# Shaping an antibody against an Fe-S oxidoreductase

Our target was an Fe-S oxidoreductase from Microbacteriaceae, possibly a single domain: MRLGTRWAFGSVPPVSVPAEMRERIAAAETAFTGDGANRHWTLTWLEGRPIAELDDGTVVRDTIVDAHDADEDW

We began with this antibody Fv: VH: EVQLVQSGAEVKKPGSSVKVSCKASGGFSSHDIISWVRQAPGQGLEWMGAIFLIYGTANYAQKFQGRVTITADESTSTAYMELSSLRSEDTAVYYCARNGITLGDADYWGQGTLVTVSS VL: NFMLTQPHSVSESPGKTVTISCTRSSGSIGSDPVQWYQQRPGSAPTTVIYEDSNRASGVPDRFSGSIDSSSNSASLTISGLKTEDEADYYCQSSDVEKQVAIFGGGTKLTVL

Here is the predicted structure of the unmutated complex.
Amino acid sequence: MRLGTRWAFGSVPPVSVPAEMRERIAAAETAFTGDGANRHWTLTWLEGRPIAELDDGTVVRDTIVDAHDADEDW
Amino acid sequence: EVQLVQSGAEVKKPGSSVKVSCKASGGFSSHDIISWVRQAPGQGLEWMGAIFLIYGTANYAQKFQGRVTITADESTSTAYMELSSLRSEDTAVYYCARNGITLGDADYWGQGTLVTVSS
Amino acid sequence: NFMLTQPHSVSESPGKTVTISCTRSSGSIGSDPVQWYQQRPGSAPTTVIYEDSNRASGVPDRFSGSIDSSSNSASLTISGLKTEDEADYYCQSSDVEKQVAIFGGGTKLTVL
Repeated sequence: MRLGTRWAFGSVPPVSVPAEMRERIAAAETAFTGDGANRHWTLTWLEGRPIAELDDGTVVRDTIVDAHDADEDW
Repeated sequence: EVQLVQSGAEVKKPGSSVKVSCKASGGFSSHDIISWVRQAPGQGLEWMGAIFLIYGTANYAQKFQGRVTITADESTSTAYMELSSLRSEDTAVYYCARNGITLGDADYWGQGTLVTVSS
Repeated sequence: NFMLTQPHSVSESPGKTVTISCTRSSGSIGSDPVQWYQQRPGSAPTTVIYEDSNRASGVPDRFSGSIDSSSNSASLTISGLKTEDEADYYCQSSDVEKQVAIFGGGTKLTVL
């Protein structure tokens, strides 16, 4: 049952990943300063919105909110 | 190599509750999604809900909302499904299943747990 | 939520090809990935196809999955049919907005 998907850092995201997320994922990978080997993205949907999280805690959303804002009270 | 082992068969009375366990022998990942699916005798597969370990939250099929609770204990790598207010229609085999933590993975299913509700 | 409709049963002879359909009632079949599961009597389901057309590990290449947007359906095709393929087959997709999984009603495949 596909309620989420997971793929390797640096790989082409699966077709199930929304198009609006792909550019943001690529930008986050470009900005990543660590070793991406053995790191994975996980995409899930929360309240109708896609959330992609890298194993290091980096978060990509369909909004302008970045990983730091994901920890803030809203 | 991933194995999901479920608790044994149960016989329950109407109006009671049942709690089925599902242990992952290789452990959980924080990104695992554990689903519960039931199958009444001679019937098809029916998704009940899932726990998203990344959020620590569960999501339920509308039919079961208010009667089902899905939890996990990451320290023991065990997921739980509790169904309350049991009726004879709840007699089924209850499966747990997880998305694997590897790329392009198939779902992995437990062996199933028969719950019989008899008056 | 949408529904997934499958034929109740299909049958075919060994060596032939069978196709099992899975029609989505609302929204596009292409909006959400489709899985196919095989279930033999007394056993848990196993994945045959994931994400529309990918075979699970160990699944023979005579199993294939496809999507048809014009009929709003998915299909499981089994070529070179063997008696061991006799089982129940379920399609499955998700409602991504609600984060729920949806199964088709299942299809009993008989190999005669």

H: and L: mark the antibody's heavy and light chains, each numbered sequentially, and unprefixed residues belong to the target.

The site centred on the target's N-terminus. Met1 lay between the antibody chains, Arg2 paired with L:Glu51, and Leu3 met hydrophobic heavy-chain residues, while strands carrying Arg6, Thr42, Thr44 and Trp45 extended the surface. Every structure and binding effect here was computed, not measured.

## 1. H:p.Ile54Lys, H:p.Ile101Glu, H:p.Leu103Val

The prediction for H:p.Ile54Lys, H:p.Ile101Glu and H:p.Leu103Val was impaired binding, so the start remained our working design. In CDR-H2, lysine turned a marginal contact into a salt bridge with Glu53. In CDR-H3, position 103 left His40 for Trp7, Pro14 and the Arg6 backbone, while 101 still only grazed Arg6. Packing lost elsewhere on Met1 and Arg2 may have outweighed the gains.

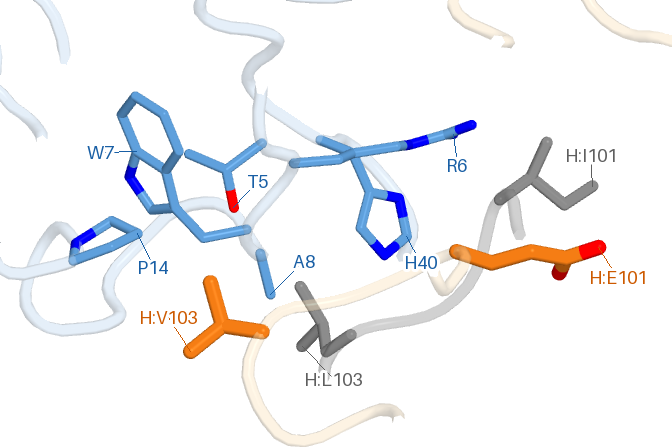
H:p.Leu103Val and H:p.Ile101Glu, old side chains gray and new orange, with target Arg6, Trp7, Pro14 and His40 in blue. Only one of the repeated predictions is pictured each time, with dashes for its possible hydrogen bonds; only those that persist from model to model count as bonds in the text.

## 2. H:p.Ile33Leu, H:p.Asp107Met

It would seem that H:p.Ile33Leu with H:p.Asp107Met left predicted affinity far lower. H:Ile33 in CDR-H1 had rested against Leu3, and H:Asp107 in CDR-H3 had hydrogen-bonded to the Met1 backbone. Methionine could hardly replace that bond, but no reliable pose emerged to test this explanation.

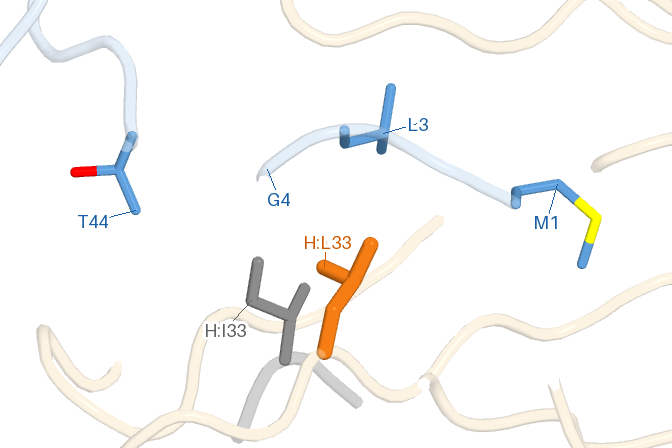
H:p.Ile33Leu with target Met1, Leu3 and Thr44.

## 3. H:p.Asp105Gly

H:p.Asp105Gly may have left the binder about as potent as the working design, by prediction. This CDR-H3 position lost its backbone hydrogen bond to Arg2, perhaps offset by a new bond from L:Glu51 to Thr5. We kept the aspartate.

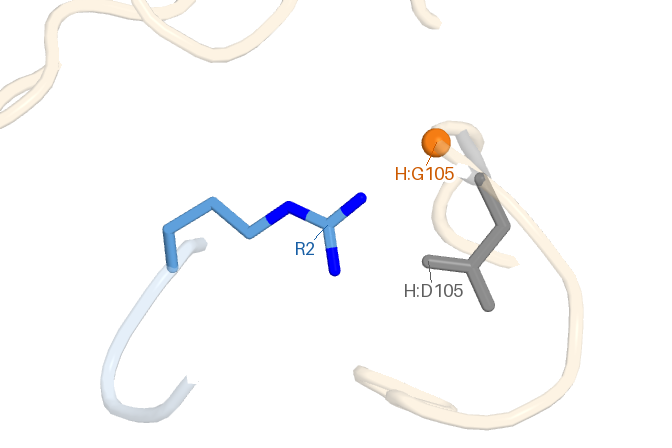
H:p.Asp105Gly beside target Arg2.

## 4. H:p.Phe52Ile, H:p.Asp105Glu, H:p.Asp107Thr

For H:p.Phe52Ile, H:p.Asp105Glu and H:p.Asp107Thr, the computed result was weaker binding. Packing on Leu3 from CDR-H2 position 52 faded, as did the hydrogen bonds from 105 to Arg2 and from 107 to Met1. New contacts elsewhere in CDR-H3 apparently could not compensate.

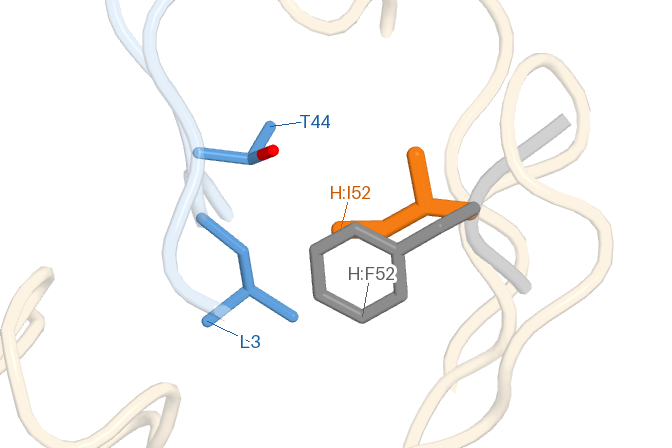
H:p.Phe52Ile near target Leu3 and Thr44.

## 5. H:p.Ser29Lys, H:p.Ile54Arg

H:p.Ser29Lys with H:p.Ile54Arg seemed to raise predicted affinity, and both entered the working design. Position 29 in CDR-H1 made no lasting contact either way. Where isoleucine had brushed Glu53, arginine formed a salt bridge, and H:Ile101 gained a backbone bond to Arg6, although H:Tyr55 released Thr44. Charge pairing plausibly helped, but the mutations came together, and a similar bridge had not rescued variant 1.

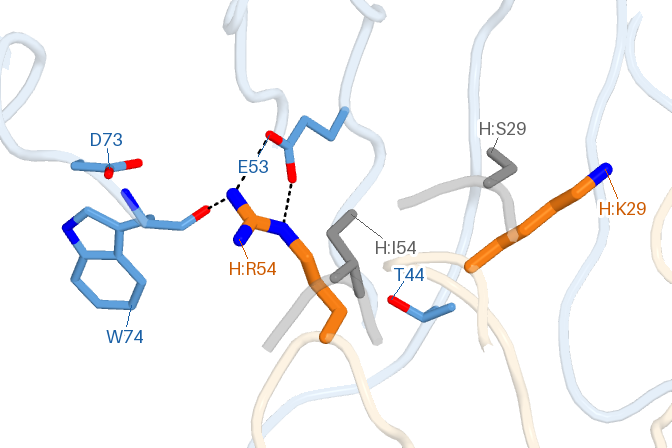
H:p.Ile54Arg and H:p.Ser29Lys with target Thr44, Glu53, Asp73 and Trp74.

## 6. H:p.Gly100Asn

H:p.Gly100Asn may have made the binder more potent, as modelled, and was carried forward. Curiously, this CDR-H3 position gave up its backbone bond to Arg2. Elsewhere, some packing disappeared, but H:Ser35 bonded to Met1, H:Phe52 reached Thr44 and H:Asn99 met Arg2. The benefit was probably indirect, perhaps through loop shape.

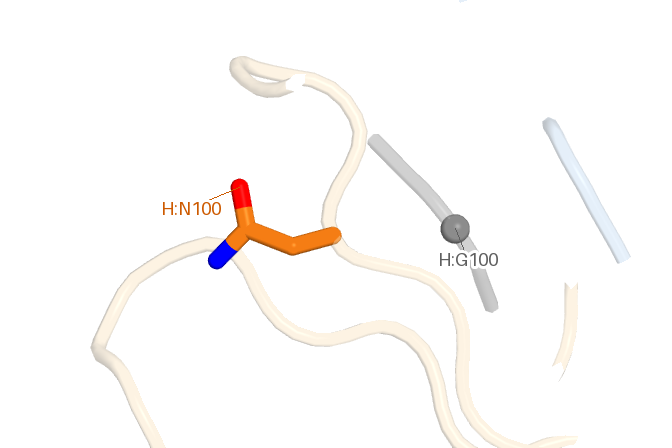
H:p.Gly100Asn, with the old binder overlaid on the new pose.

## 7. H:p.His31Lys, H:p.Ile33Trp, H:p.Ser35Phe

The prediction for H:p.His31Lys, H:p.Ile33Trp and H:p.Ser35Phe, all in CDR-H1, was severely impaired binding. Lysine converted a hydrogen bond with Glu53 into a salt bridge, and both aromatics lay against Leu3, but position 35 lost its bond to Met1. H:Ile101 also lost backbone bonds to Arg2 and Thr42, suggesting that the added bulk displaced CDR-H3.

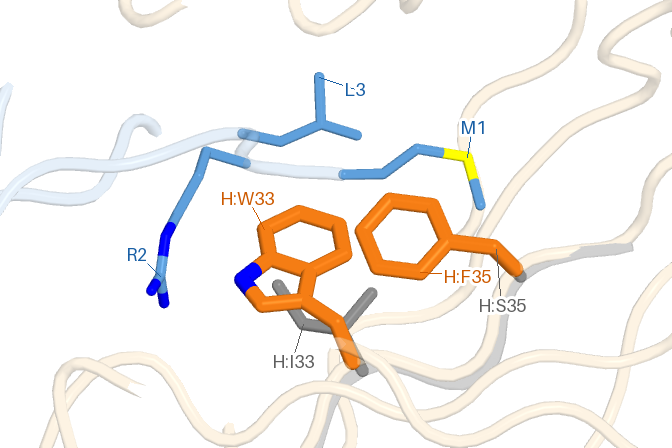
H:p.Ser35Phe and H:p.Ile33Trp beside target Met1, Arg2 and Leu3.

## 8. H:p.Ile101Leu

H:p.Ile101Leu appeared to leave computed affinity about where it was, and was not retained. Leucine preserved the backbone bond to Arg2 and packing against Thr42 and Thr44, trading a bond to Thr42 for contact with Gly4. Either aliphatic shape seemed acceptable.

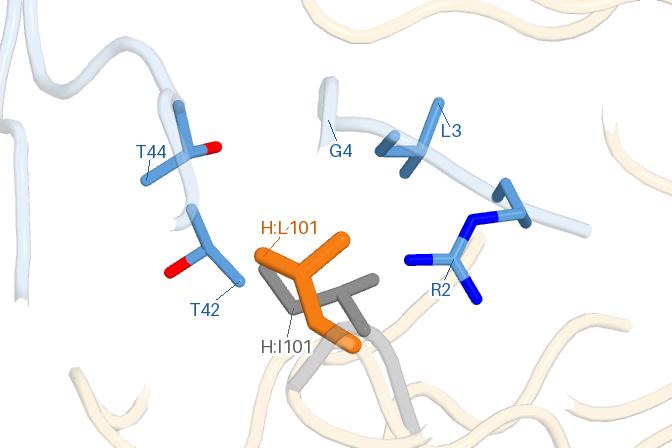
H:p.Ile101Leu among target Arg2, Gly4, Thr42 and Thr44.

## 9. L:p.Val100Ile

L:p.Val100Ile may have left predicted potency essentially unchanged, so valine stayed. Both side chains merely skimmed Leu3 from CDR-L3, presumably giving the extra carbon little to do.

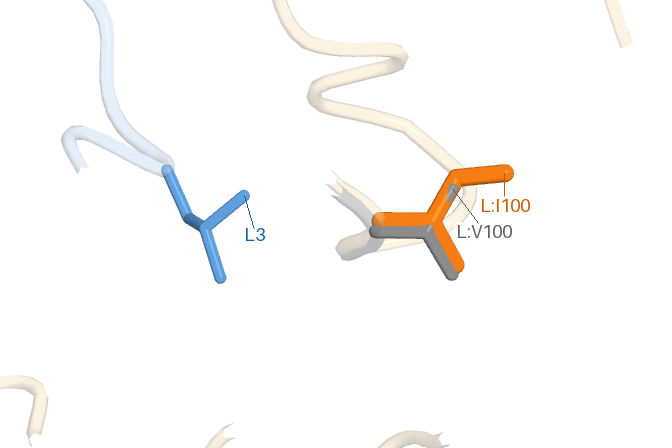
L:p.Val100Ile near target Leu3.

## 10. H:p.Ser35Ile, H:p.Asn99Phe, L:p.Gln99Phe

For H:p.Ser35Ile, H:p.Asn99Phe and L:p.Gln99Phe, modelling indicated weaker binding. The heavy-chain positions kept their N-terminal packing, but 35 lost its hydrogen bond to Met1. In CDR-L3, glutamine had bonded to Thr44 and the Leu3 backbone and leaned on Trp45; phenylalanine offered only packing against Leu3 and Leu46. Hydrophobic contact was seemingly a poor substitute for those bonds.

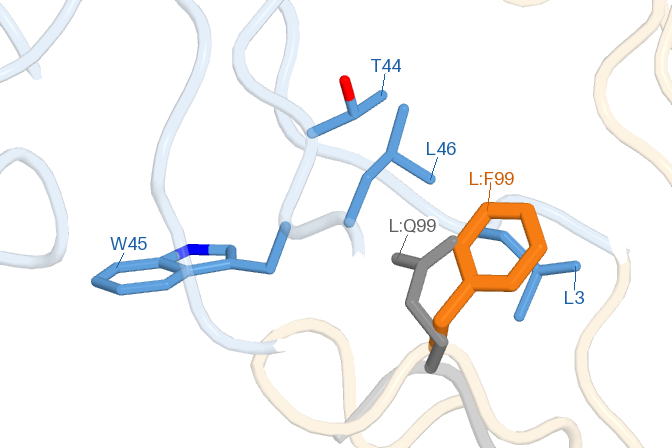
L:p.Gln99Phe with target Leu3, Thr44, Trp45 and Leu46.

## 11. H:p.Arg54Lys, H:p.Thr102Asn, H:p.Asp107Arg

It would seem that H:p.Arg54Lys, H:p.Thr102Asn and H:p.Asp107Arg left expected affinity far lower. The original residues had engaged Glu53, Arg6 and Met1, respectively, and the variant gave no trustworthy structure. One possibility was repulsion between H:Arg107 and the target's positively charged amino terminus.

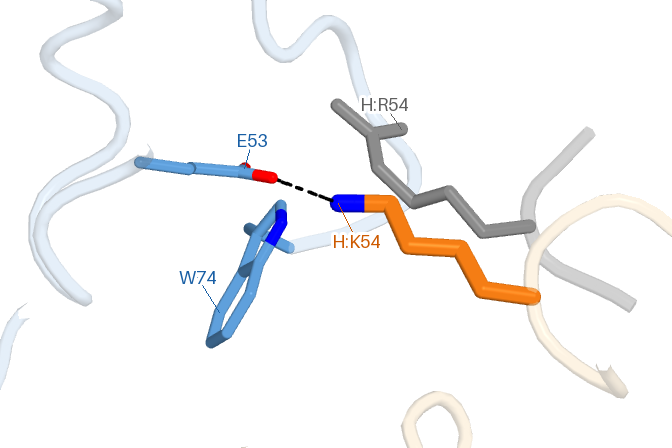
H:p.Arg54Lys with target Glu53 and Trp74.

## 12. H:p.Ile33Thr, H:p.Arg54Ile, L:p.Gln99Leu

H:p.Ile33Thr, H:p.Arg54Ile and L:p.Gln99Leu may have left the binder about equally potent in the model, and none was kept. Position 33 loosened from Leu3, the Glu53 salt bridge vanished, and the glutamine's hydrogen bonds went too. H:Phe52 regained Leu3 and H:Tyr55 regained Thr44, which only partly explained such tolerance.

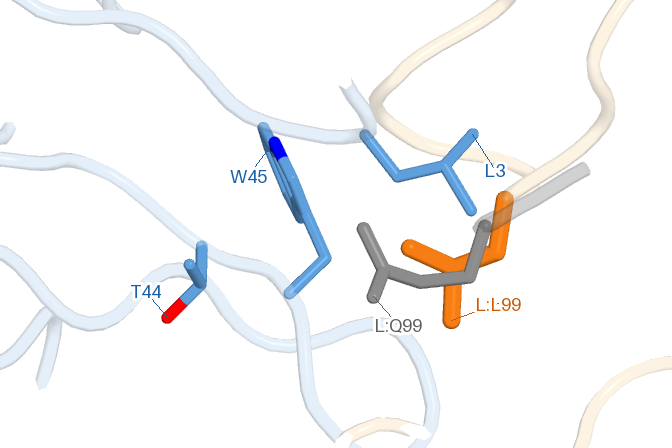
L:p.Gln99Leu near target Leu3, Thr44 and Trp45.

## 13. H:p.Ile33Val, H:p.Asn99Val, H:p.Leu103Lys

The prediction for H:p.Ile33Val, H:p.Asn99Val and H:p.Leu103Lys was improved binding, and all joined the working design. Each kept its contacts: 33 with Leu3, 99 with Met1 and Arg2, and 103 through its backbone with Arg2. Meanwhile H:Asp105 bonded to Arg2 and L:Glu51 gained a salt bridge to Arg6, though H:Ile101 loosened from the strand threonines. Compact valines may have let the N-terminus settle, but no mutation was tested alone.

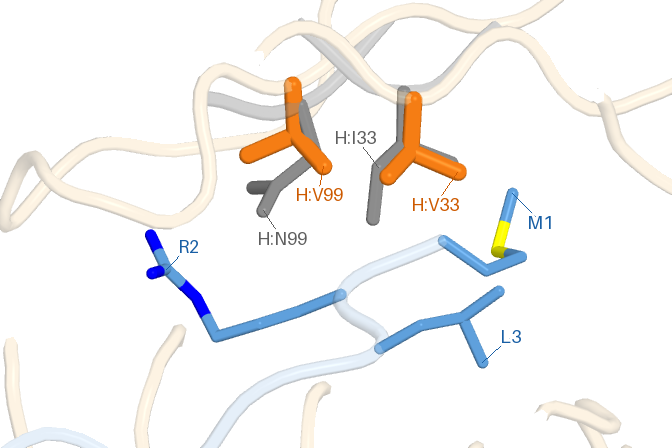
H:p.Asn99Val and H:p.Ile33Val beside target Met1, Arg2 and Leu3.

## 14. H:p.Tyr55Leu, H:p.Val99Tyr, L:p.Gln92Met

H:p.Tyr55Leu, H:p.Val99Tyr and L:p.Gln92Met seemed to lower modelled affinity sharply. Position 55 in CDR-H2 kept Leu46 but exchanged Ile51 for Trp74, and L:Met92, like glutamine, touched Met1. H:Tyr99 added a bond to the Leu3 backbone, yet H:Val33 lost Leu3 and H:Ser35 lost its Met1 bond, hinting at crowding.

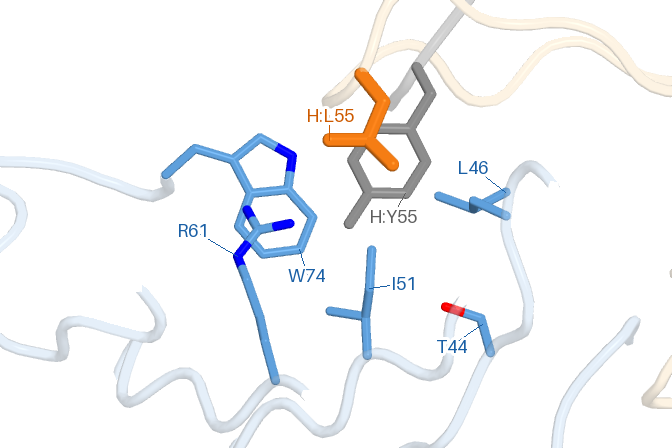
H:p.Tyr55Leu with target Leu46, Ile51 and Trp74.

## 15. H:p.Val33Tyr, H:p.Arg54Tyr, L:p.Glu97Asp

H:p.Val33Tyr, H:p.Arg54Tyr and L:p.Glu97Asp may have rendered the binder far less potent, by prediction. H:Tyr33 still met Leu3, but neutral H:Tyr54 could not form the Glu53 salt bridge, and the shorter L:Asp97 in CDR-L3 scarcely reached Trp45. With L:Glu51 also releasing Arg6, the damage looked distributed.

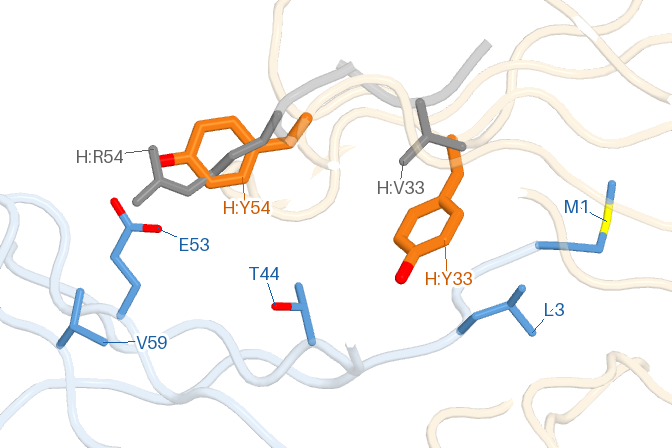
H:p.Val33Tyr and H:p.Arg54Tyr with target Met1, Leu3 and Glu53.

## 16. H:p.Asn100Trp

For H:p.Asn100Trp, the computed result was much weaker binding. Neither residue did more than graze Arg2. However, H:Val33 lost Leu3, H:Ser35 lost its Met1 bond, and H:Ile101 stopped packing against Arg2. The large ring apparently disturbed its neighbours.

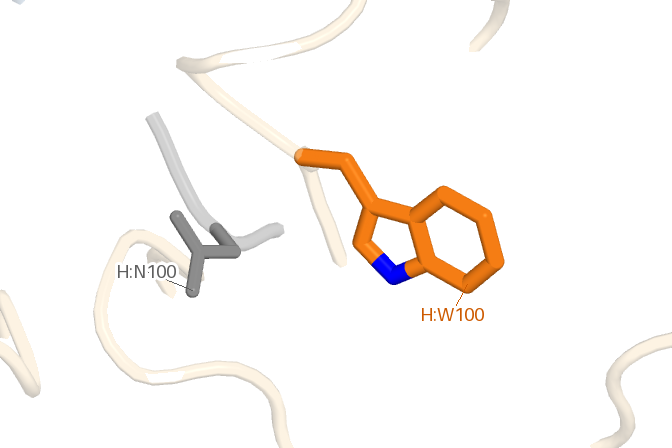
A close view of H:p.Asn100Trp.

## 17. H:p.Thr57Ile, H:p.Thr102Tyr, H:p.Asp107Tyr

It would seem that H:p.Thr57Ile, H:p.Thr102Tyr and H:p.Asp107Tyr left predicted affinity far lower. Position 57 in CDR-H2 added Glu47 to its Leu46 contact, and 102 kept its Arg6 bond while reaching Thr42 and Glu53. But both position 107 and H:Ser35 lost hydrogen bonds to the Met1 backbone, which probably mattered more.

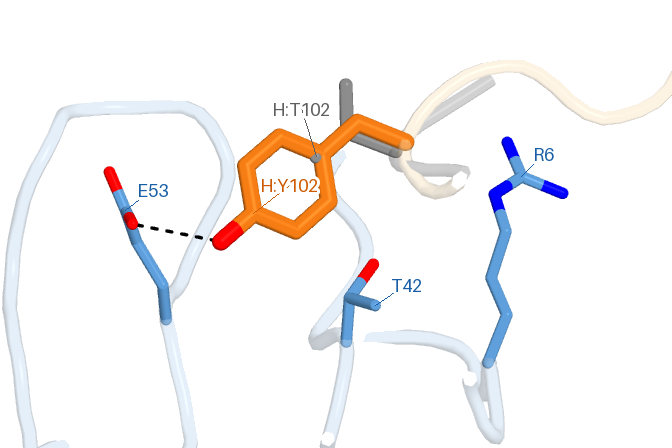
H:p.Thr102Tyr with target Arg6, Thr42 and Glu53.

## What this target wanted

Variant 13 was the best overall, with a confidently modelled interface and far better predicted binding than the start. It carried H:p.Ser29Lys, H:p.Ile33Val, H:p.Ile54Arg, H:p.Asn99Val, H:p.Gly100Asn and H:p.Leu103Lys.

Its sequence was: VH: EVQLVQSGAEVKKPGSSVKVSCKASGGFKSHDVISWVRQAPGQGLEWMGAIFLRYGTANYAQKFQGRVTITADESTSTAYMELSSLRSEDTAVYYCARVNITKGDADYWGQGTLVTVSS VL: NFMLTQPHSVSESPGKTVTISCTRSSGSIGSDPVQWYQQRPGSAPTTVIYEDSNRASGVPDRFSGSIDSSSNSASLTISGLKTEDEADYYCQSSDVEKQVAIFGGGTKLTVL

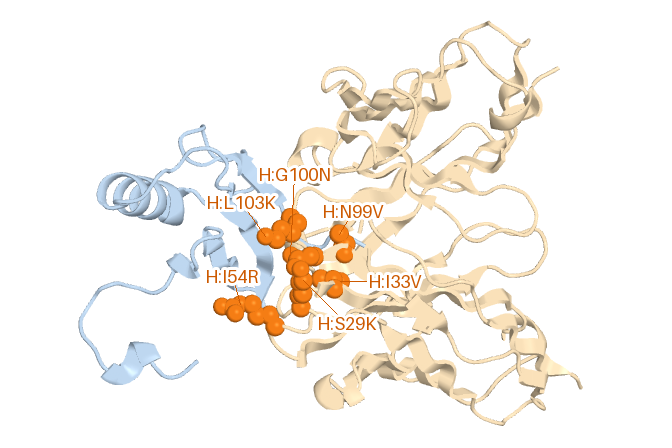
The final complex, target pale blue and binder pale orange, with side chains changed from the start as orange spheres.

So what did the predictions favor? Above all, they favored a snug pocket for the N-terminus: polar H:Ser35 and acidic H:Asp107 bonding to the Met1 backbone, compact H:Val33 and H:Val99 alongside, and acidic L:Glu51 pairing with Arg2 and Arg6. CDR-H3 held those arginines through its backbone, and at its position 100 asparagine beat both glycine and tryptophan. Farther out, positive H:Arg54 suited Glu53 and polar L:Gln99 suited Thr44, although one variant did without both at little predicted cost.

The predictions argued against aromatic bulk at heavy-chain positions 33, 35, 99 and 100, and against replacing H:Asp107, though only position 100 was tested alone. They also discouraged buying peripheral contacts at the expense of the hydrogen bonds to Met1.